# A minibinder against the helix and strands of a tail protein

A tyrosine at the end of a helix is the landmark of this site on the target, a tail protein, offering both an aromatic ring and a hydroxyl. The rest of that helix presents mostly nonpolar side chains and an arginine, while the neighbouring strands contribute two lysines.

Target sequence: MSTAFSKRMQGVGTLLLSKYGSTVTLVRKGQKTWDPVLGEYEWGPDVVLPLKAVPVPVNAGLVNGTTIQAGDVMVKADYSVVPKMDDKVQFSGEQWSVVAIEKKMVNDDVVAYFIQVRK

Starting binder, 64 residues: DNYLSEDELIKTLAESEGEDPKLLKRAAKLVKERQGIDFNTDRIFSPDELAEALLQAYDEIKNQ

All structures and binding effects here are model predictions, and experiments might show something different.

Binder helices 1 and 3 lie against the target helix, and the loop before helix 3 meets target K76 on a strand. Each round mutates the template, meaning the best design so far.

## Helices 1 and 3 along the target helix

Round 1 makes T12→V + R26→K. Binder T12, in helix 1, grazes target L15, L16, K19 and Y20, while R26, in helix 2, has no consistent target contact. The pair is predicted to be severely damaging, and the template stays. The variant has no reliable placement on the target. Loss of the threonine hydroxyl is a plausible cause, but the two mutations are not separated.

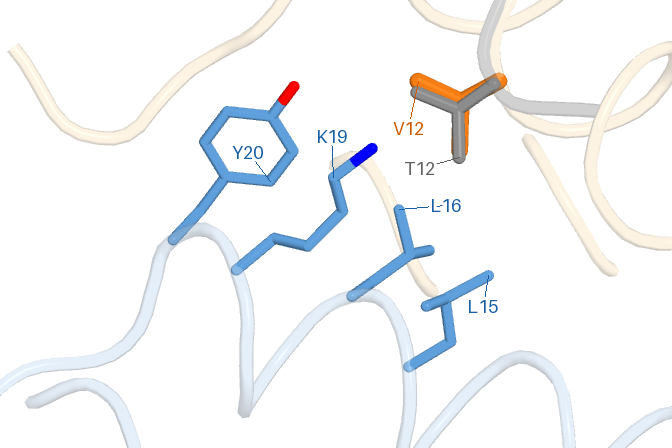
T12→V beside target L15, L16, K19 and Y20, with the old side chain gray, the new one orange and target residues blue. Throughout, dashed lines are the polar contacts of just the one model drawn; a bond that most other predictions lack is treated as absent in the text.

Round 2 tries T12→S alone, at the same lightly touching position. This too is predicted to be strongly damaging, with no dependable binding geometry. Serine keeps the hydroxyl but lacks the methyl, which suggests that threonine's branched shape matters.

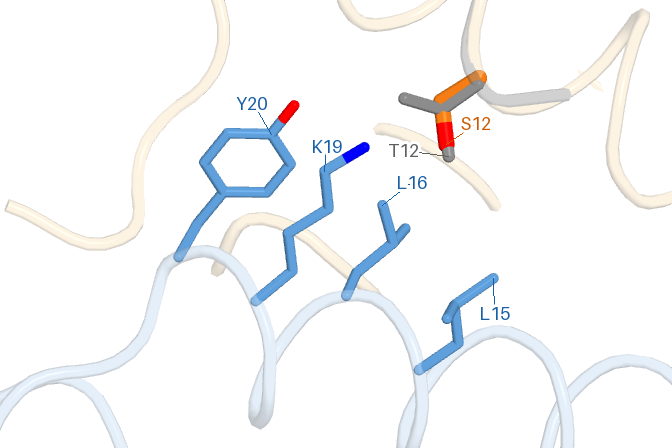
T12→S laid onto the template's pose, with target L15, L16, K19 and Y20.

In round 3, E17→W replaces a helix 1 glutamate that rests against target R8 and V12. The mutation is predicted to be very damaging, and the complex becomes uncertain. The indole may be too bulky, and it removes a negative charge from beside the arginine.

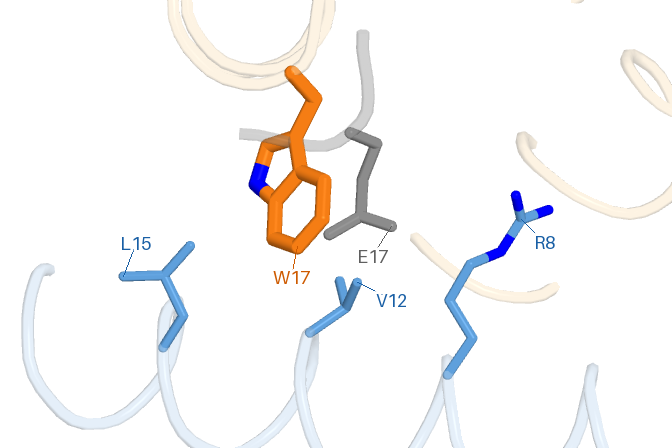
E17→W overlaid on the template's pose, near target R8, V12 and L15.

## Around target R8

Round 4 makes D59→E in helix 3, where the aspartate forms a salt bridge with target R8. It is predicted to be tolerated, with essentially no change, so the template keeps D59. Glutamate makes the same bridge, and the flexible arginine probably accommodates either length.

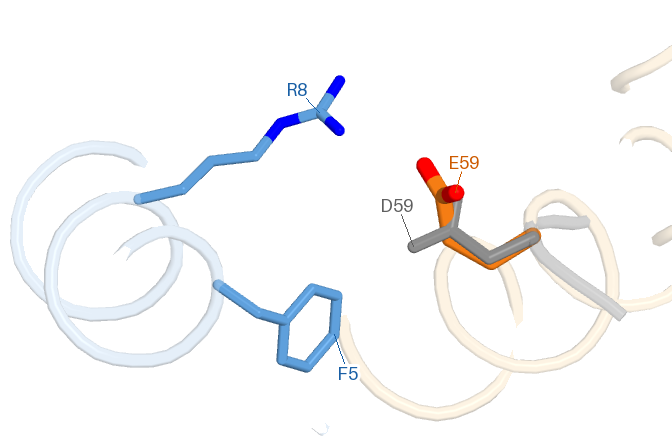
D59→E with target F5 and R8.

Round 5 brings E19→L to a binder loop, at another salt bridge to target R8. The change is predicted to be advantageous, and L19 enters the template. Leucine only brushes the arginine, so the contacts do not explain the gain. An exposed salt bridge can be worth little, and removing this charge may ease repulsion among the binder's nearby acids.

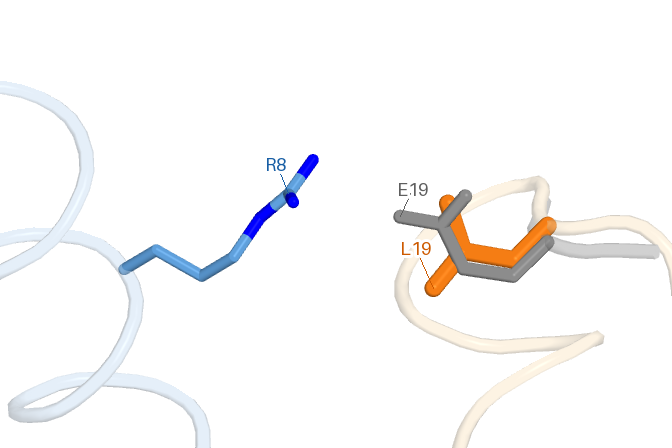
E19→L next to target R8.

## The binder's loops and the helical face between them

Round 6 tests L4→W in the binder's N-terminal loop, where leucine leans on target Y20. Tryptophan is predicted to be highly damaging, and no trustworthy complex emerges. Its large, rigid ring may not fit beside the tyrosine.

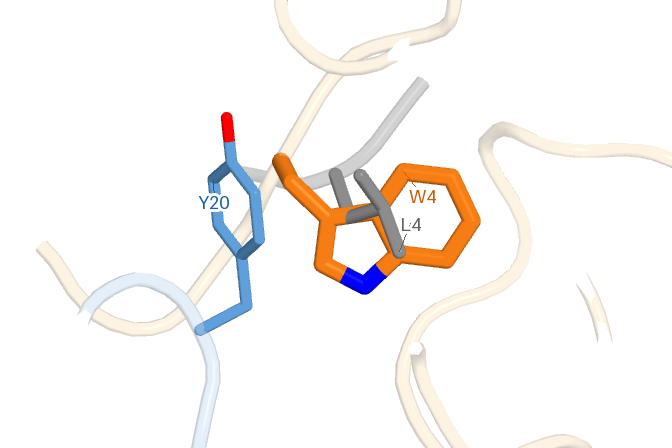
L4→W beside target Y20.

In round 7, S46→E alters the serine just before helix 3, which lies against target K76. The result is predicted to be severely damaging, leaving the binder's position unresolved. An acid near a lysine looks attractive, but serine often caps the start of a helix, and a longer side chain might disturb that geometry.

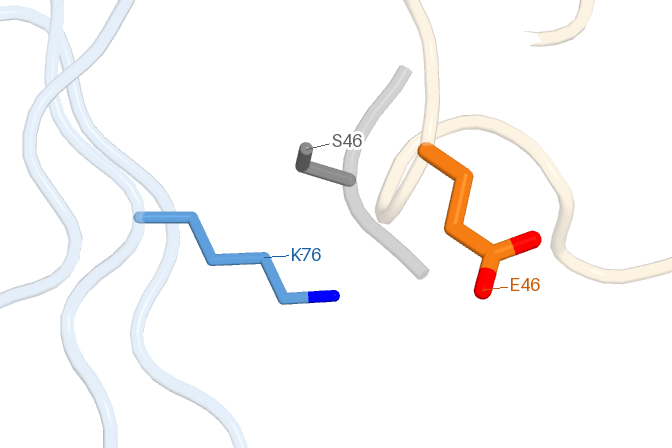
S46→E with target K76.

Round 8 combines L9→N + D48→M. Binder L9 in helix 1 sits against target L16, and D48 in helix 3 lightly contacts target M9, G13, L16, L17 and A112. Together they are predicted to be strongly damaging, with no reliable docking. Asparagine may spoil a nonpolar contact, or methionine may crowd the target helix, but neither can be singled out.

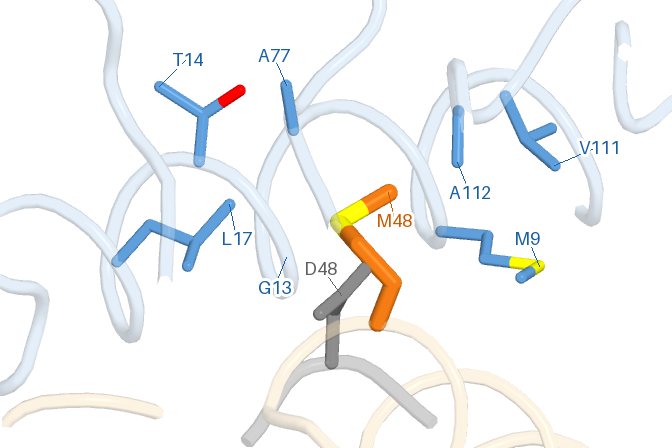
D48→M among target M9, G13, T14, L17, A77, V111 and A112.

Round 9 pairs T12→W + I44→W. In the current template, binder T12 contacts target L16 and hydrogen-bonds to target Y20, while loop residue I44 makes a backbone hydrogen bond to target K76. The combination is predicted to be very damaging, and the binding mode is undefined. Every replacement tried for T12 gives up its hydroxyl or its shape, a possible common cause, though W44 could also contribute.

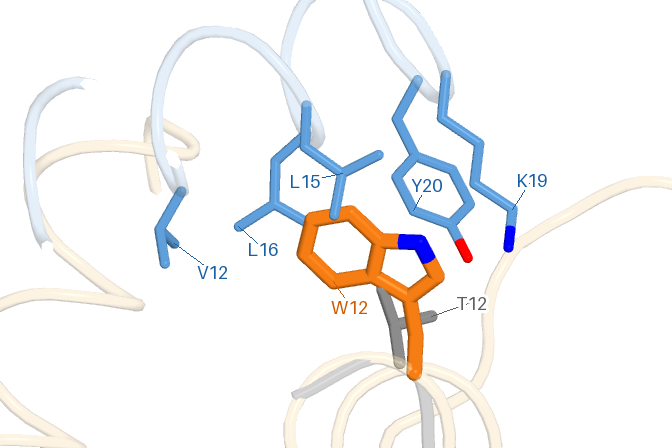
T12→W superposed on the template's pose, with target V12, L15, L16, K19 and Y20.

## The loop facing target R8

Round 10 makes L19→R, where the binder's leucine just reaches target R8. Arginine is predicted to be heavily damaging, and the binder cannot be placed with confidence. Repulsion between the two arginines is the simplest reading.

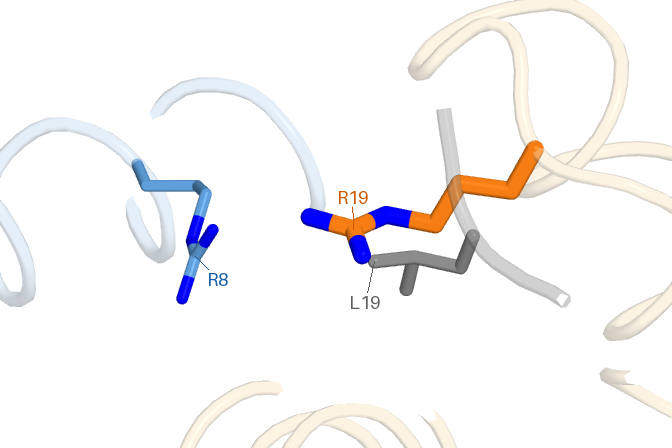
L19→R opposite target R8.

Round 11 puts L19→K at that same glancing contact. Lysine is likewise predicted to be severely damaging, again without a credible complex. Since both glutamate and leucine support an interface here, positive charge is the likely problem.

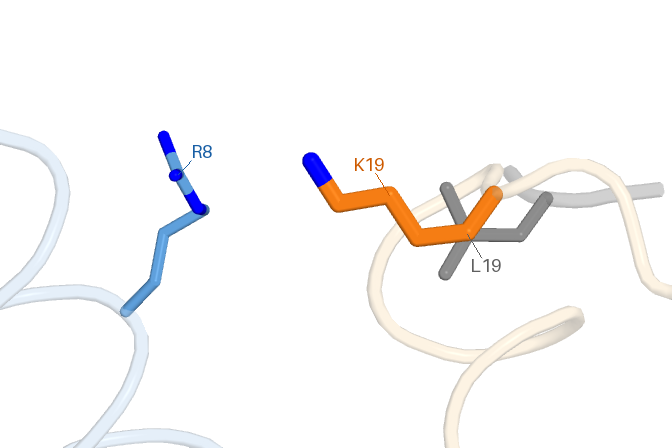
L19→K opposite target R8.

## Target K76 and the L16–Y20 patch

Round 12 changes adjacent binder loop residues, I44→F + F45→D. I44 bonds to target K76 through its backbone, and F45 skims the same lysine. The pair is predicted to be strongly damaging, and no clear interface remains. A ring at 44 or a carboxylate at 45 might reshape the loop, but their effects cannot be told apart.

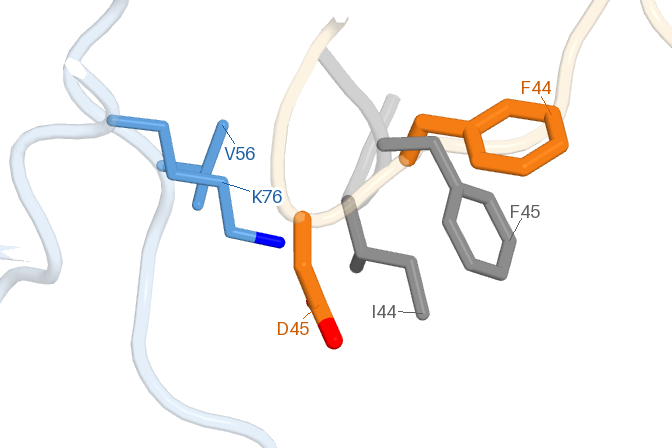
I44→F + F45→D laid onto the template's pose, with target V56 and K76.

In round 13, L9→F enlarges the helix 1 residue that meets target L16. Although still hydrophobic, it is predicted to be highly damaging, with the docking left uncertain. Taken with the pair containing asparagine, this suggests that the position needs leucine's shape as well as its nonpolar character.

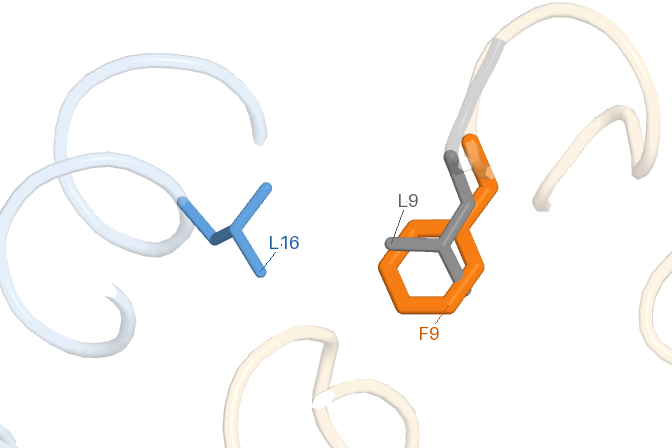
L9→F overlaid on the template's pose, beside target L16.

Round 14 tries E49→L in helix 3. The glutamate lies against target K76 and F114 and forms a salt bridge with that lysine. Its replacement is predicted to be very damaging, and no settled arrangement appears. Leucine could suit the phenylalanine but cannot pair with the charge, so this bridge seems to matter more than the one binder E19 makes in the starting design.

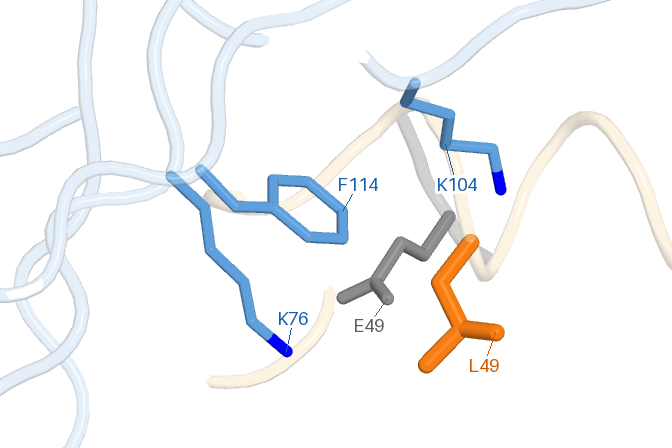
E49→L superposed on the template's pose, with target K76, K104 and F114.

Round 15 makes L4→P + I44→E. Binder L4 contacts target Y20, and I44 supplies the backbone hydrogen bond to target K76. The pair is predicted to be strongly advantageous, and both mutations join the template. P4 and E44 keep those same contacts, while binder P47 loses one with target V54, so contacts alone do not account for the gain. Compact proline may stiffen the N-terminal loop without tryptophan's bulk, and glutamate may suit the lysine's surroundings better than the hydrophobic residues tried at 44. Neither mutation is tested alone.

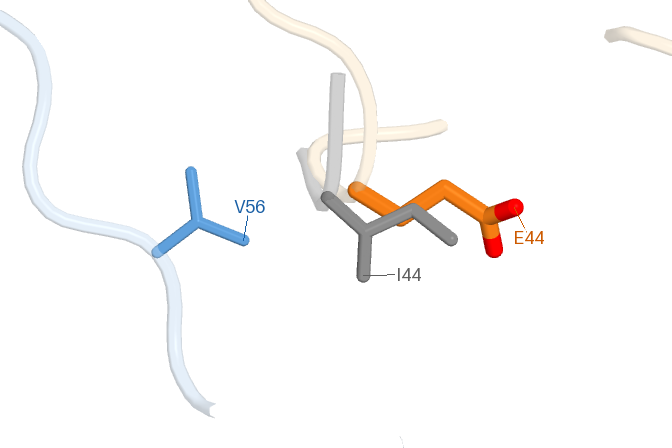
I44→E near target V56.

Round 16 introduces F45→H at the binder loop position that grazes target K76. Histidine is predicted to be advantageous and is carried forward. Its own contact with the lysine stays marginal, but binder Y3 now meets target V54, binder L55 reaches target V12, and binder P47 shifts from target L16 to Y20. Histidine may let the binder settle differently by adding polarity while keeping a ring, which aspartate lacks.

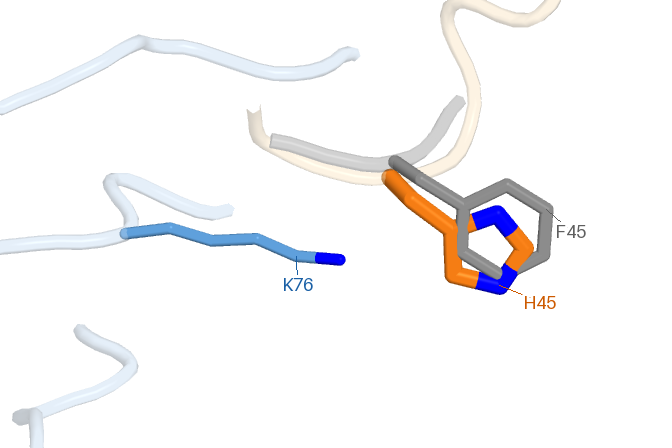
F45→H beside target K76.

Round 17 makes N2→Y in the binder's N-terminal loop, where asparagine rests on target Y20. The mutation is predicted to be severely damaging, and the template keeps N2. The new tyrosine lies against target S22, V54 and P55 instead, and target Y20 loses both its hydrogen bond from binder T12 and its contact with binder P47. The ring apparently gains its new neighbours at the expense of the cluster around Y20.

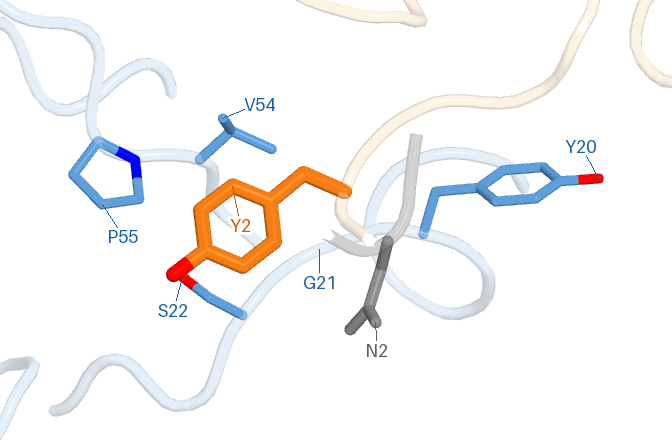
N2→Y with target Y20, G21, S22, V54 and P55.

## The interface as a whole

The best design is the round 16 template, carrying L4→P + E19→L + I44→E + F45→H. This set is predicted to be strongly advantageous over the start, and the modelled interface is confident.

Final binder: DNYPSEDELIKTLAESEGLDPKLLKRAAKLVKERQGIDFNTDREHSPDELAEALLQAYDEIKNQ

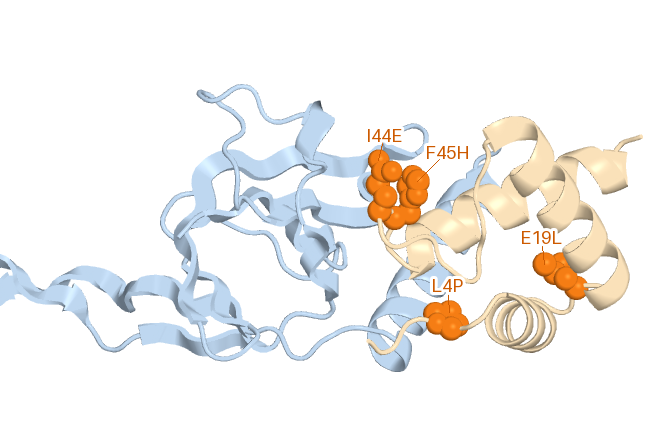
The final complex, with the target pale blue, the binder pale orange and side chains that differ from the start as orange spheres.

The predictions favor a binder that surrounds target Y20 with compact residues: N2, P4 and P47 against it, and T12 hydrogen-bonded to it. Along the target helix they favor moderate aliphatic side chains, with binder L9 on target L16, binder L13 on target V12, and binder L55 on target F5 and V12. Binder D48 and Q56 extend this surface to target L17 and F5, respectively.

The target's positive charges are best met by acids, with binder E17, E49 and E52 pairing with target R8, K76 and K104 in that order. In the binder loop beside target K76, the preferred arrangement is E44 with its backbone hydrogen bond, histidine at 45 and a small serine at 46. Binder position 19 does best with neutral leucine, while 59 accepts either acid.

The predictions argue against positive charge at binder position 19, large aromatics at 2, 4, 9 or 17, glutamate at 46, and giving up either T12 or the charge of E49.